Student: A proline set within a helix stands out at this site on the DUF4129 domain-containing protein from Halomonas. How does the starting nanobody meet it?

Target sequence: MADILSWTSLAMTGAGLFVGHILGRKQEKDNRNYHALVPIKEKLYAALDNKRDYVGWQAPTEEDIHRAIARLSKKKALKLSPLFSEYIDAQTFCLRTSEYGEPDFTVEQMSRYRQAADDLLKNL

Starting nanobody: QVQLVESGGGLVQAGGSLRLSCAASGFTFEIIAMRWYRQAPGKEREWVAAIAVGVDTTYYADSVKGRFTISRDNAKNTVYLQMNSLKPEDTAVYYCNVKTLVTLTRTERYWGQGTQVTVSA

In silico complex, binder last:
Amino acid sequence: MADILSWTSLAMTGAGLFVGHILGRKQEKDNRNYHALVPIKEKLYAALDNKRDYVGWQAPTEEDIHRAIARLSKKKALKLSPLFSEYIDAQTFCLRTSEYGEPDFTVEQMSRYRQAADDLLKNL
Amino acid sequence: QVQLVESGGGLVQAGGSLRLSCAASGFTFEIIAMRWYRQAPGKEREWVAAIAVGVDTTYYADSVKGRFTISRDNAKNTVYLQMNSLKPEDTAVYYCNVKTLVTLTRTERYWGQGTQVTVSA
């Protein structure tokens, strides 16, 4: 009886330590990914304030996204890459200006940008 | 040997439908977007629709919303454009476009040769 309880107690302890280790590593990665995306989320909320017909200075830039990618796990970065890519493409058209410095993009390009920003935010 | 092969173009009367296909092969990098563009004679190439691969979110130009549907077949790396309620102004060469992820911060774009769509009044 003592030997049986000792073996089962040791096995239960070992399983608990292994599960705890796995969950702790997952928690650390989830926290890192969360903190990497907070700046993007904050800027997307500001950008989706639909009081403007243009991309405001508060919107996430391509550089902001690259900084977030550098901090994300590879798995998370790959999952978000299609959405990041569409956001950057749509934003680039809305940042064009004429040789006189005036906005040089269409209502359709701005609509695409707002959709890409909204879709990115919803999947963060 | 990357290949994009468009098909399904042709002549159709206004109000009709066509389904375009684009089969992608030979890609070694992860495909992250598949898109359709069109170019009418004397006009610049314009974006029509896109699908973000994996998450499968779809995007449409305002001029085609409600009439066109983009979709893809995960097993075949093939993107489709179902075009309904076609109008003469939809007449153009339709191009398939694929975007790949070369690094986490660098992408490459690939174009098909195009397929003609003609919508008669």

Tutor: Every structure and outcome here reflects a computational prediction, not a laboratory measurement. Numbering is sequential along each chain, with no antibody scheme.

That proline, the target's Pro82, lies against the binder's Ile32 and Ala52. In CDR2, Val55 meets target Leu83, and Tyr59 lies across target Glu86, Gln115 and Asp119. Arg35 of CDR1 and Lys99 of CDR3 both form salt bridges with target Asp89. Further along CDR3, Leu101, Leu104 and Thr105 together cover target His66, Ile69, Ala77, Leu78 and Ser81.

Student: The first round is Y59I, in CDR2. How does it fare?

Tutor: It ranks worse than the start. The tyrosine rests against target Glu86 and Gln115 and hydrogen-bonds to Asp119, while the variant cannot be placed reliably. Isoleucine has neither the broad ring nor the hydroxyl, which may explain the loss.

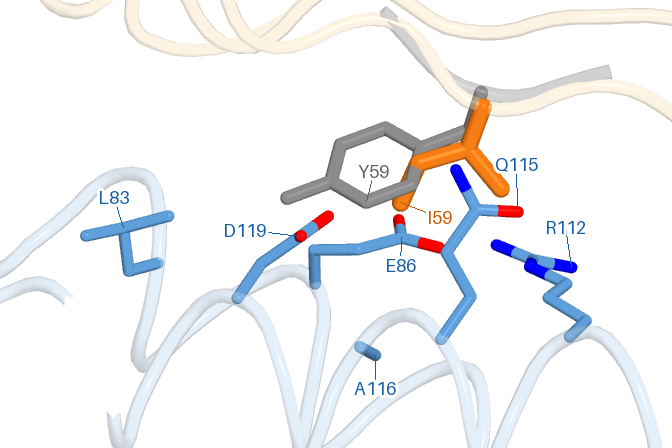
Y59I, with the old side chain gray, the new one orange, and target residues including Glu86, Gln115 and Asp119 blue. Throughout, dashed lines are the polar contacts of just the one model drawn; a bond that most other predictions lack is treated as absent in the text.

Student: What about Y59D+R109Y, in CDR2 and CDR3?

Tutor: Predicted affinity decreases, and no dependable binding arrangement emerges. Aspartate would replace the ring with a negative charge near target Glu86 and Asp119, plausibly repelling them. Binder Arg109 has no stable contact to lose at this stage, but its replacement could still contribute.

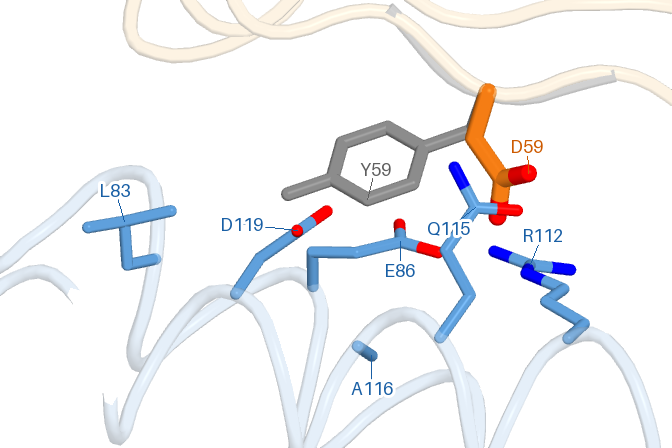
Y59D laid onto the earlier design's pose, near target Glu86, Arg112 and Asp119.

Student: And T58S+L101V, in the same two loops?

Tutor: The pair is expected to reduce affinity. Binder Thr58 has a backbone hydrogen bond to target Gln115, and Leu101 leans against target Ser81. Both changes trim a side chain, but the variant's placement is too uncertain to show which matters.

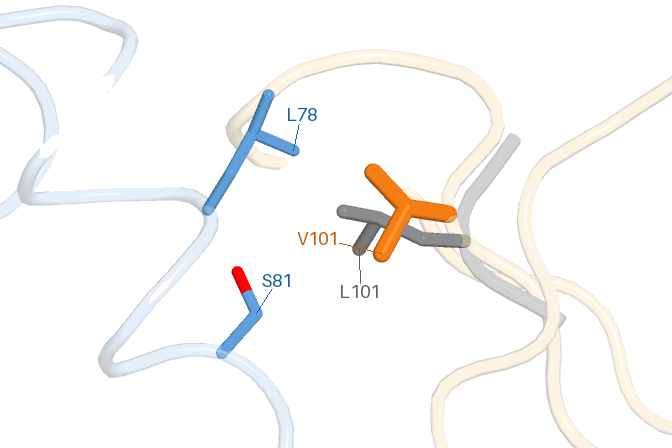
L101V beside target Leu78 and Ser81.

Student: What does K99E do in CDR3?

Tutor: It ranks far better and becomes the current lead. Glutamate keeps the hydrogen bond to target Ser85 but gives up lysine's salt bridge with Asp89. Meanwhile, binder Arg35 gains a hydrogen bond to Ser85, a salt bridge with Glu86 and closer packing against Asp89. Perhaps two positive side chains were crowding one acidic patch, and removing the lysine lets the arginine settle.

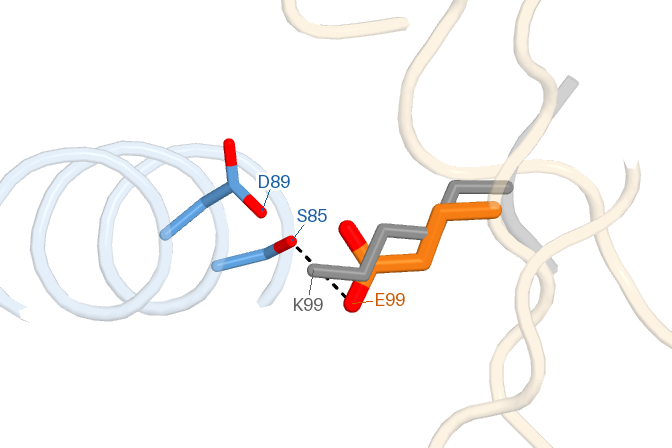
K99E beside target Ser85 and Asp89.

Student: With Glu99 carried forward, how does A50H+R109K compare?

Tutor: Predicted affinity is lower. In CDR2, Ala50 only grazes target Glu86, whereas histidine presses against it and adds a hydrogen bond. Binder Arg109 pairs with target Asp89 in the current lead, and lysine does likewise. However, binder Arg35 loses its hold on Ser85 and Asp89, which may outweigh the new bond.

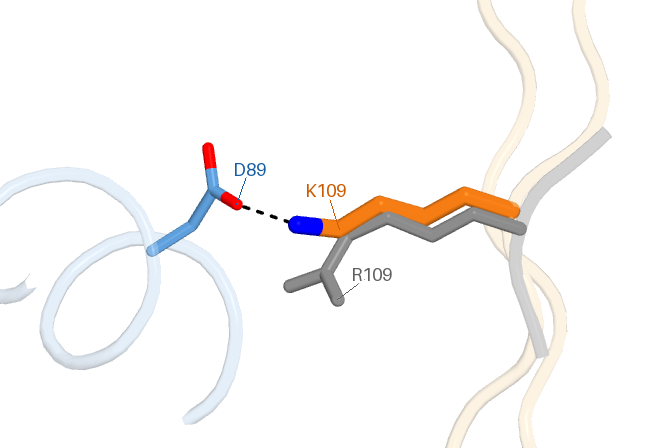
R109K beside target Asp89.

Student: What happens with Y59P?

Tutor: It ranks far worse, with no trustworthy pose. Proline cannot reproduce the tyrosine's reach across target Glu86, Gln115 and Asp119. It also restricts the backbone and removes an amide hydrogen, so it may distort this part of CDR2.

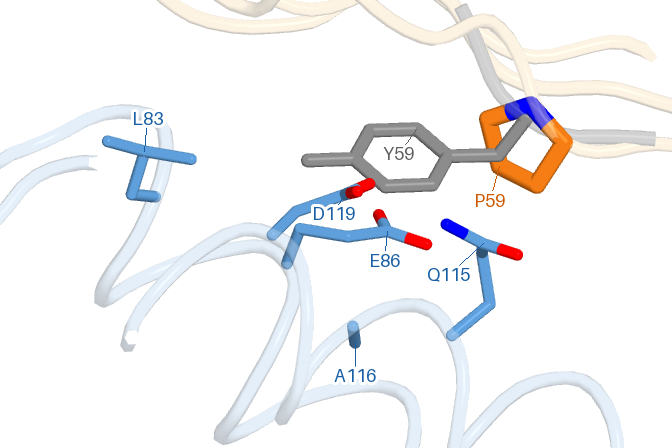
Y59P near target Glu86, Gln115 and Asp119.

Student: And E99Q?

Tutor: Predicted affinity is about the same, so Glu99 stays. Glutamine only brushes target Ser85, and binder Arg35 loses its hydrogen bond there, while binder Thr57 gains one to target Asp119. Since a neutral residue does about as well, the earlier gain probably owes more to removing lysine than to adding negative charge.

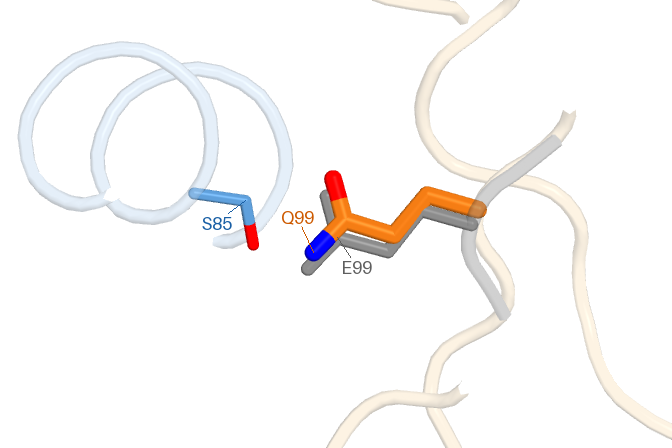
E99Q beside target Ser85.

Student: How does L101M, in CDR3, turn out?

Tutor: It is predicted to weaken binding. Leucine sits against target Ser81, whereas methionine meets Leu78 instead. That hydrophobic pairing looks reasonable, but the more flexible chain may fit this spot less snugly.

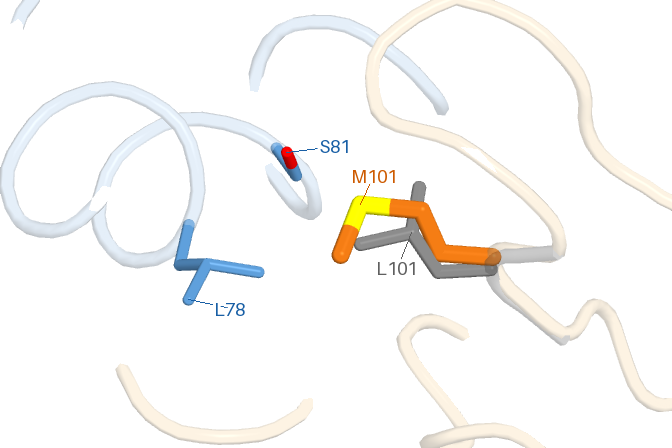
L101M with target Leu78 and Ser81.

Student: What about I32V+A52Y, in CDR1 and CDR2?

Tutor: Predicted affinity decreases sharply. Both original residues touch target Pro82, with Ile32 also reaching Ser85, and the variant finds no convincing placement. Tyrosine may be too large for alanine's space, while valine offers less surface, but their effects cannot be separated.

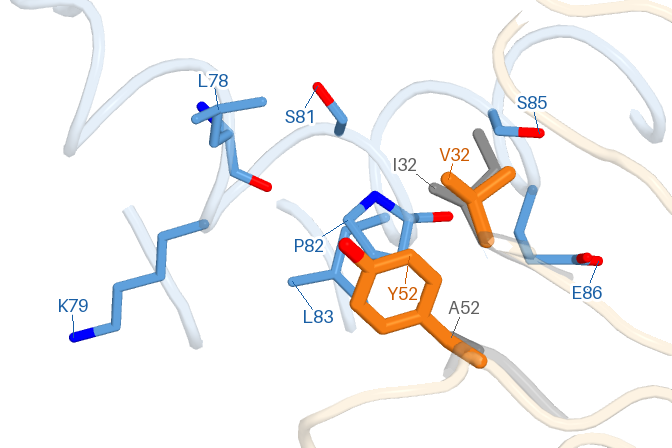
I32V+A52Y laid onto the earlier design's pose, around target Pro82, Leu83 and Ser85.

Student: What comes of E99H?

Tutor: It ranks worse than the current lead. Histidine hydrogen-bonds to target Ser85 just as glutamate does, so the contacts do not explain the difference.

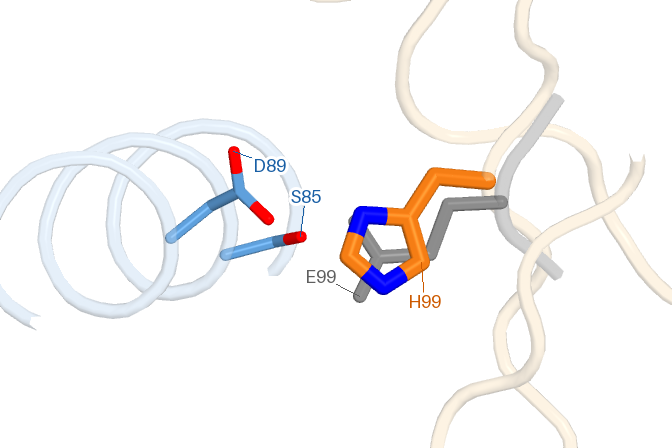
E99H near target Ser85 and Asp89.

Student: And Y59H?

Tutor: This change is expected to reduce affinity. Histidine keeps contact with target Gln115, adds Ala116 and hydrogen-bonds to Asp119, but it no longer covers Glu86. Binder Arg35 also loses its links to Ser85 and Asp89. The larger tyrosine ring may help support that polar network.

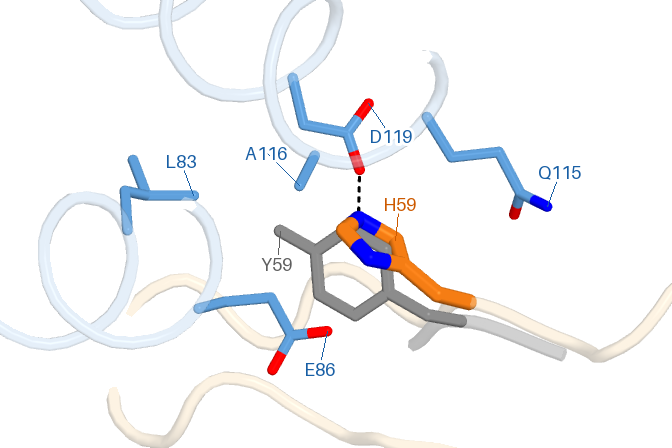
Y59H among target Glu86, Gln115, Ala116 and Asp119.

Student: How does T57I+R109K fare?

Tutor: Predicted affinity increases, and both changes join Glu99 in the current lead. In CDR2, threonine's packing against target Asp119 gives way to isoleucine's light touches on Leu83, Asp119 and Asn123. Binder Lys109 preserves the salt bridge with target Asp89. These contacts offer no clear reason for the gain, and neither change can take the credit alone.

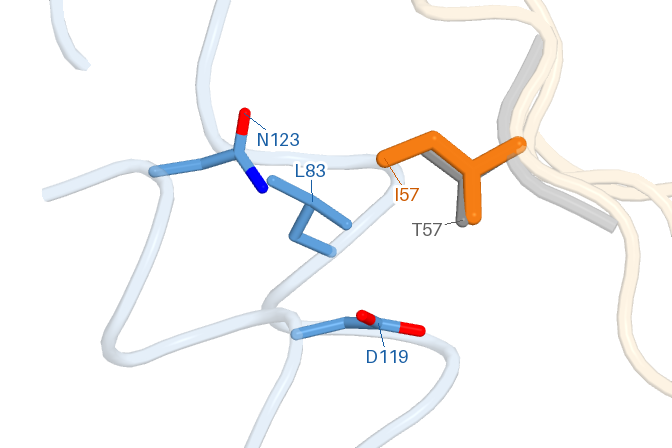
T57I near target Leu83, Asp119 and Asn123.

Student: From there, what does Y59R+L101F do?

Tutor: It ranks worse. Arginine keeps target Gln115 and forms a salt bridge with Asp119, but leaves Glu86. Phenylalanine adds target Leu78 to the Ser81 contact. Elsewhere, binder Leu104 loses target Ile69 and Ala77, and framework Asp62 loses its hydrogen bond to target Ser111. The local gains seem to cost fit further away.

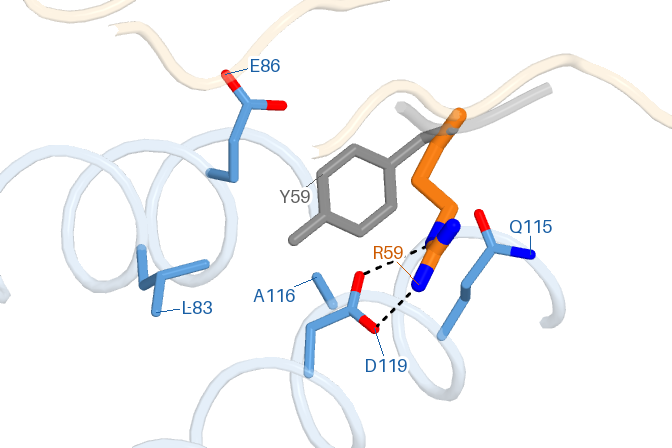
Y59R near target Glu86, Gln115 and Asp119.

Student: And R35G+L101F, in CDR1 and CDR3?

Tutor: Predicted affinity is much lower, and the nanobody sits differently. Arg35 hydrogen-bonds to target Ser85 and bridges to Glu86 and Asp89, while glycine makes no lasting contact. Binder Phe101 meets target Leu78 in place of Ser81. Losing the positive partner for that acidic patch is a likely cause, though it is not isolated here.

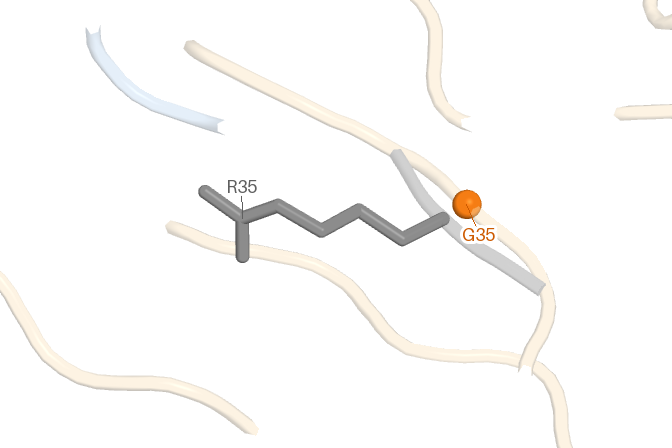
R35G with the old binder laid onto the new pose, where no target residue is close enough to be drawn.

Student: What about V55L, in CDR2?

Tutor: The ranking is essentially unchanged, so Val55 stays. Either side chain rests against target Leu83, suggesting that this hydrophobic contact tolerates an extra carbon without benefiting from it.

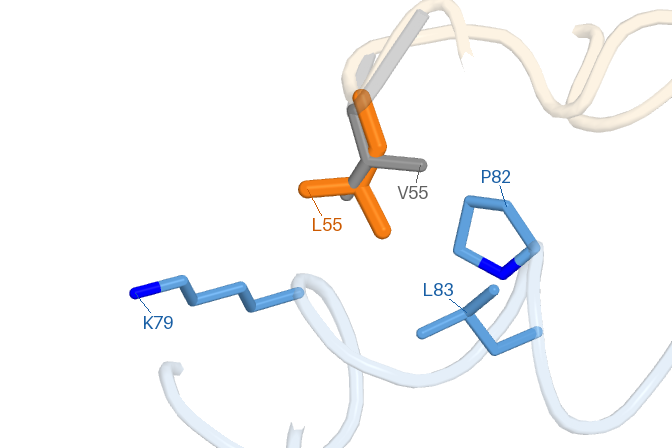
V55L beside target Lys79, Pro82 and Leu83.

Student: How does I32F+L104Y, in CDR1 and CDR3, compare?

Tutor: It is predicted to weaken binding greatly. Ile32 fits against target Pro82 and Ser85, and Leu104 against the nonpolar patch of Ile69, Ala77 and Leu78. With both made aromatic, no reliable complex emerges. Either ring, or both, may be too bulky.

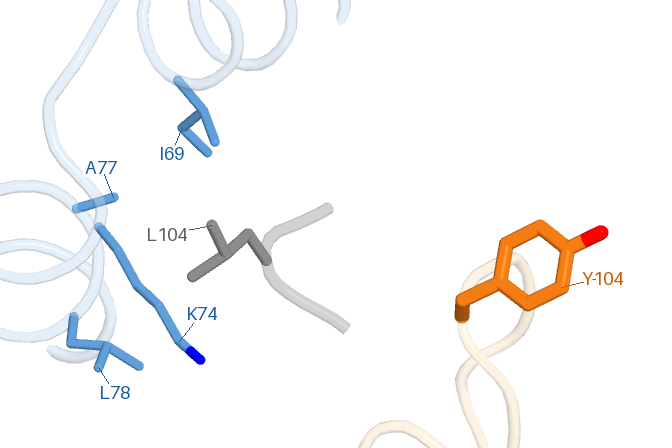
L104Y laid onto the earlier design's pose, near target Ile69, Ala77 and Leu78.

Student: What happens with R35P+A50R?

Tutor: Predicted affinity decreases. Proline keeps none of Arg35's contacts. The new binder Arg50 reaches much further than alanine, forming a salt bridge with target Glu86 and a hydrogen bond to the backbone of Pro82, though it lies near the like-charged Arg112. Binder Ile32, Tyr37 and Val55 lose contacts with target Ser85, Asp89 and Leu83, respectively. The relocated arginine appears to be only a partial substitute.

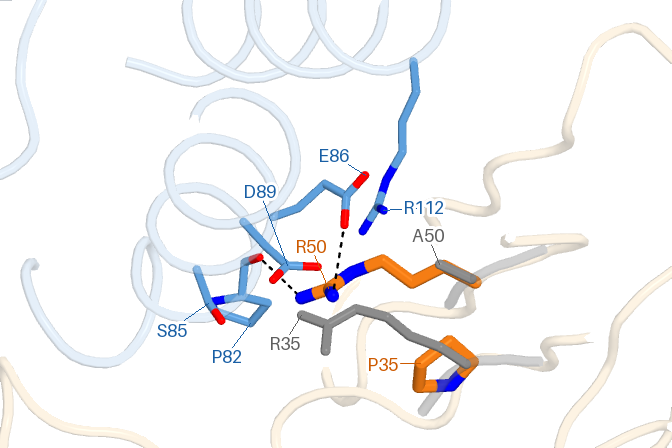
R35P+A50R among target Pro82, Glu86, Asp89 and Arg112.

Student: And A33I+I57S, in CDR1 and CDR2?

Tutor: The pair is expected to enhance affinity and gives the new current lead. Ala33 only skims target Ser85 and Glu86, whereas isoleucine settles against Pro82 and Glu86. Ser57 replaces faint contacts with a hydrogen bond to target Asp119, and binder Tyr59 regains its own. Binder Ile32 and Arg35 lose their Ser85 contacts, and Arg35 its packing against Asp89. Better filling beside the proline and hydroxyls suited to the aspartate may outweigh those losses, though each change's share is unknown.

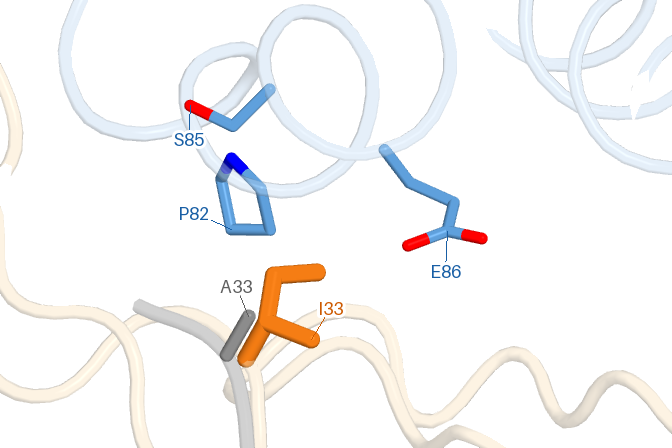
A33I beside target Pro82, Ser85 and Glu86.

Student: Which design ranks best overall?

Tutor: That one, which carries A33I+T57S+K99E+R109K relative to the start. It ranks far better than the starting nanobody, and its interface is predicted with confidence.

Final sequence: QVQLVESGGGLVQAGGSLRLSCAASGFTFEIIIMRWYRQAPGKEREWVAAIAVGVDSTYYADSVKGRFTISRDNAKNTVYLQMNSLKPEDTAVYYCNVETLVTLTRTEKYWGQGTQVTVSA

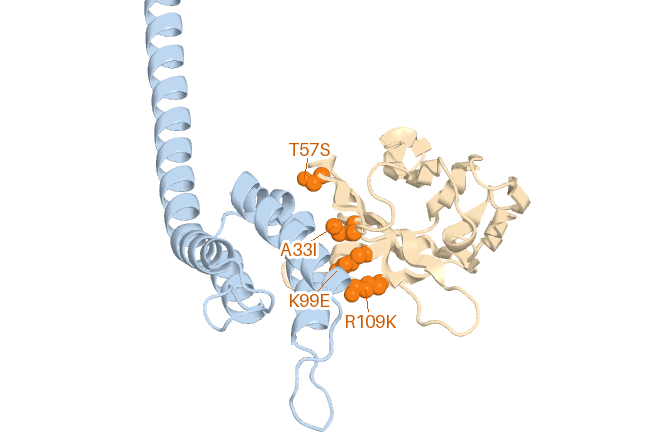
The whole final complex, with the target pale blue, the binder pale orange and the side chains that differ from the start as orange spheres.

Student: So what does this target want from a binder?

Tutor: The predictions favor aliphatic side chains on its nonpolar surfaces: binder Ile32 and Ile33 around target Pro82, valine or leucine at 55 against Leu83, and Leu104 on Ile69, Ala77 and Leu78. Nearby, they prefer binder Leu101 against target Ser81. Variants with aromatic rings at binder positions 32, 52, 101 or 104 rank worse, although each carries two changes.

For the acidic surface, they favor binder Arg35 facing target Glu86 and a positive residue at 109 facing Asp89, with glutamate or glutamine at 99. Toward target Asp119, the best design offers the hydroxyls of Ser57 and Tyr59, whose ring also covers Glu86 and Gln115.

They argue against replacing binder Tyr59 or Arg35, and against lysine or histidine at 99. Both pairs that enlarge binder Ala50 also rank worse despite new bonds to the target, so an added contact needs weighing against those it disturbs.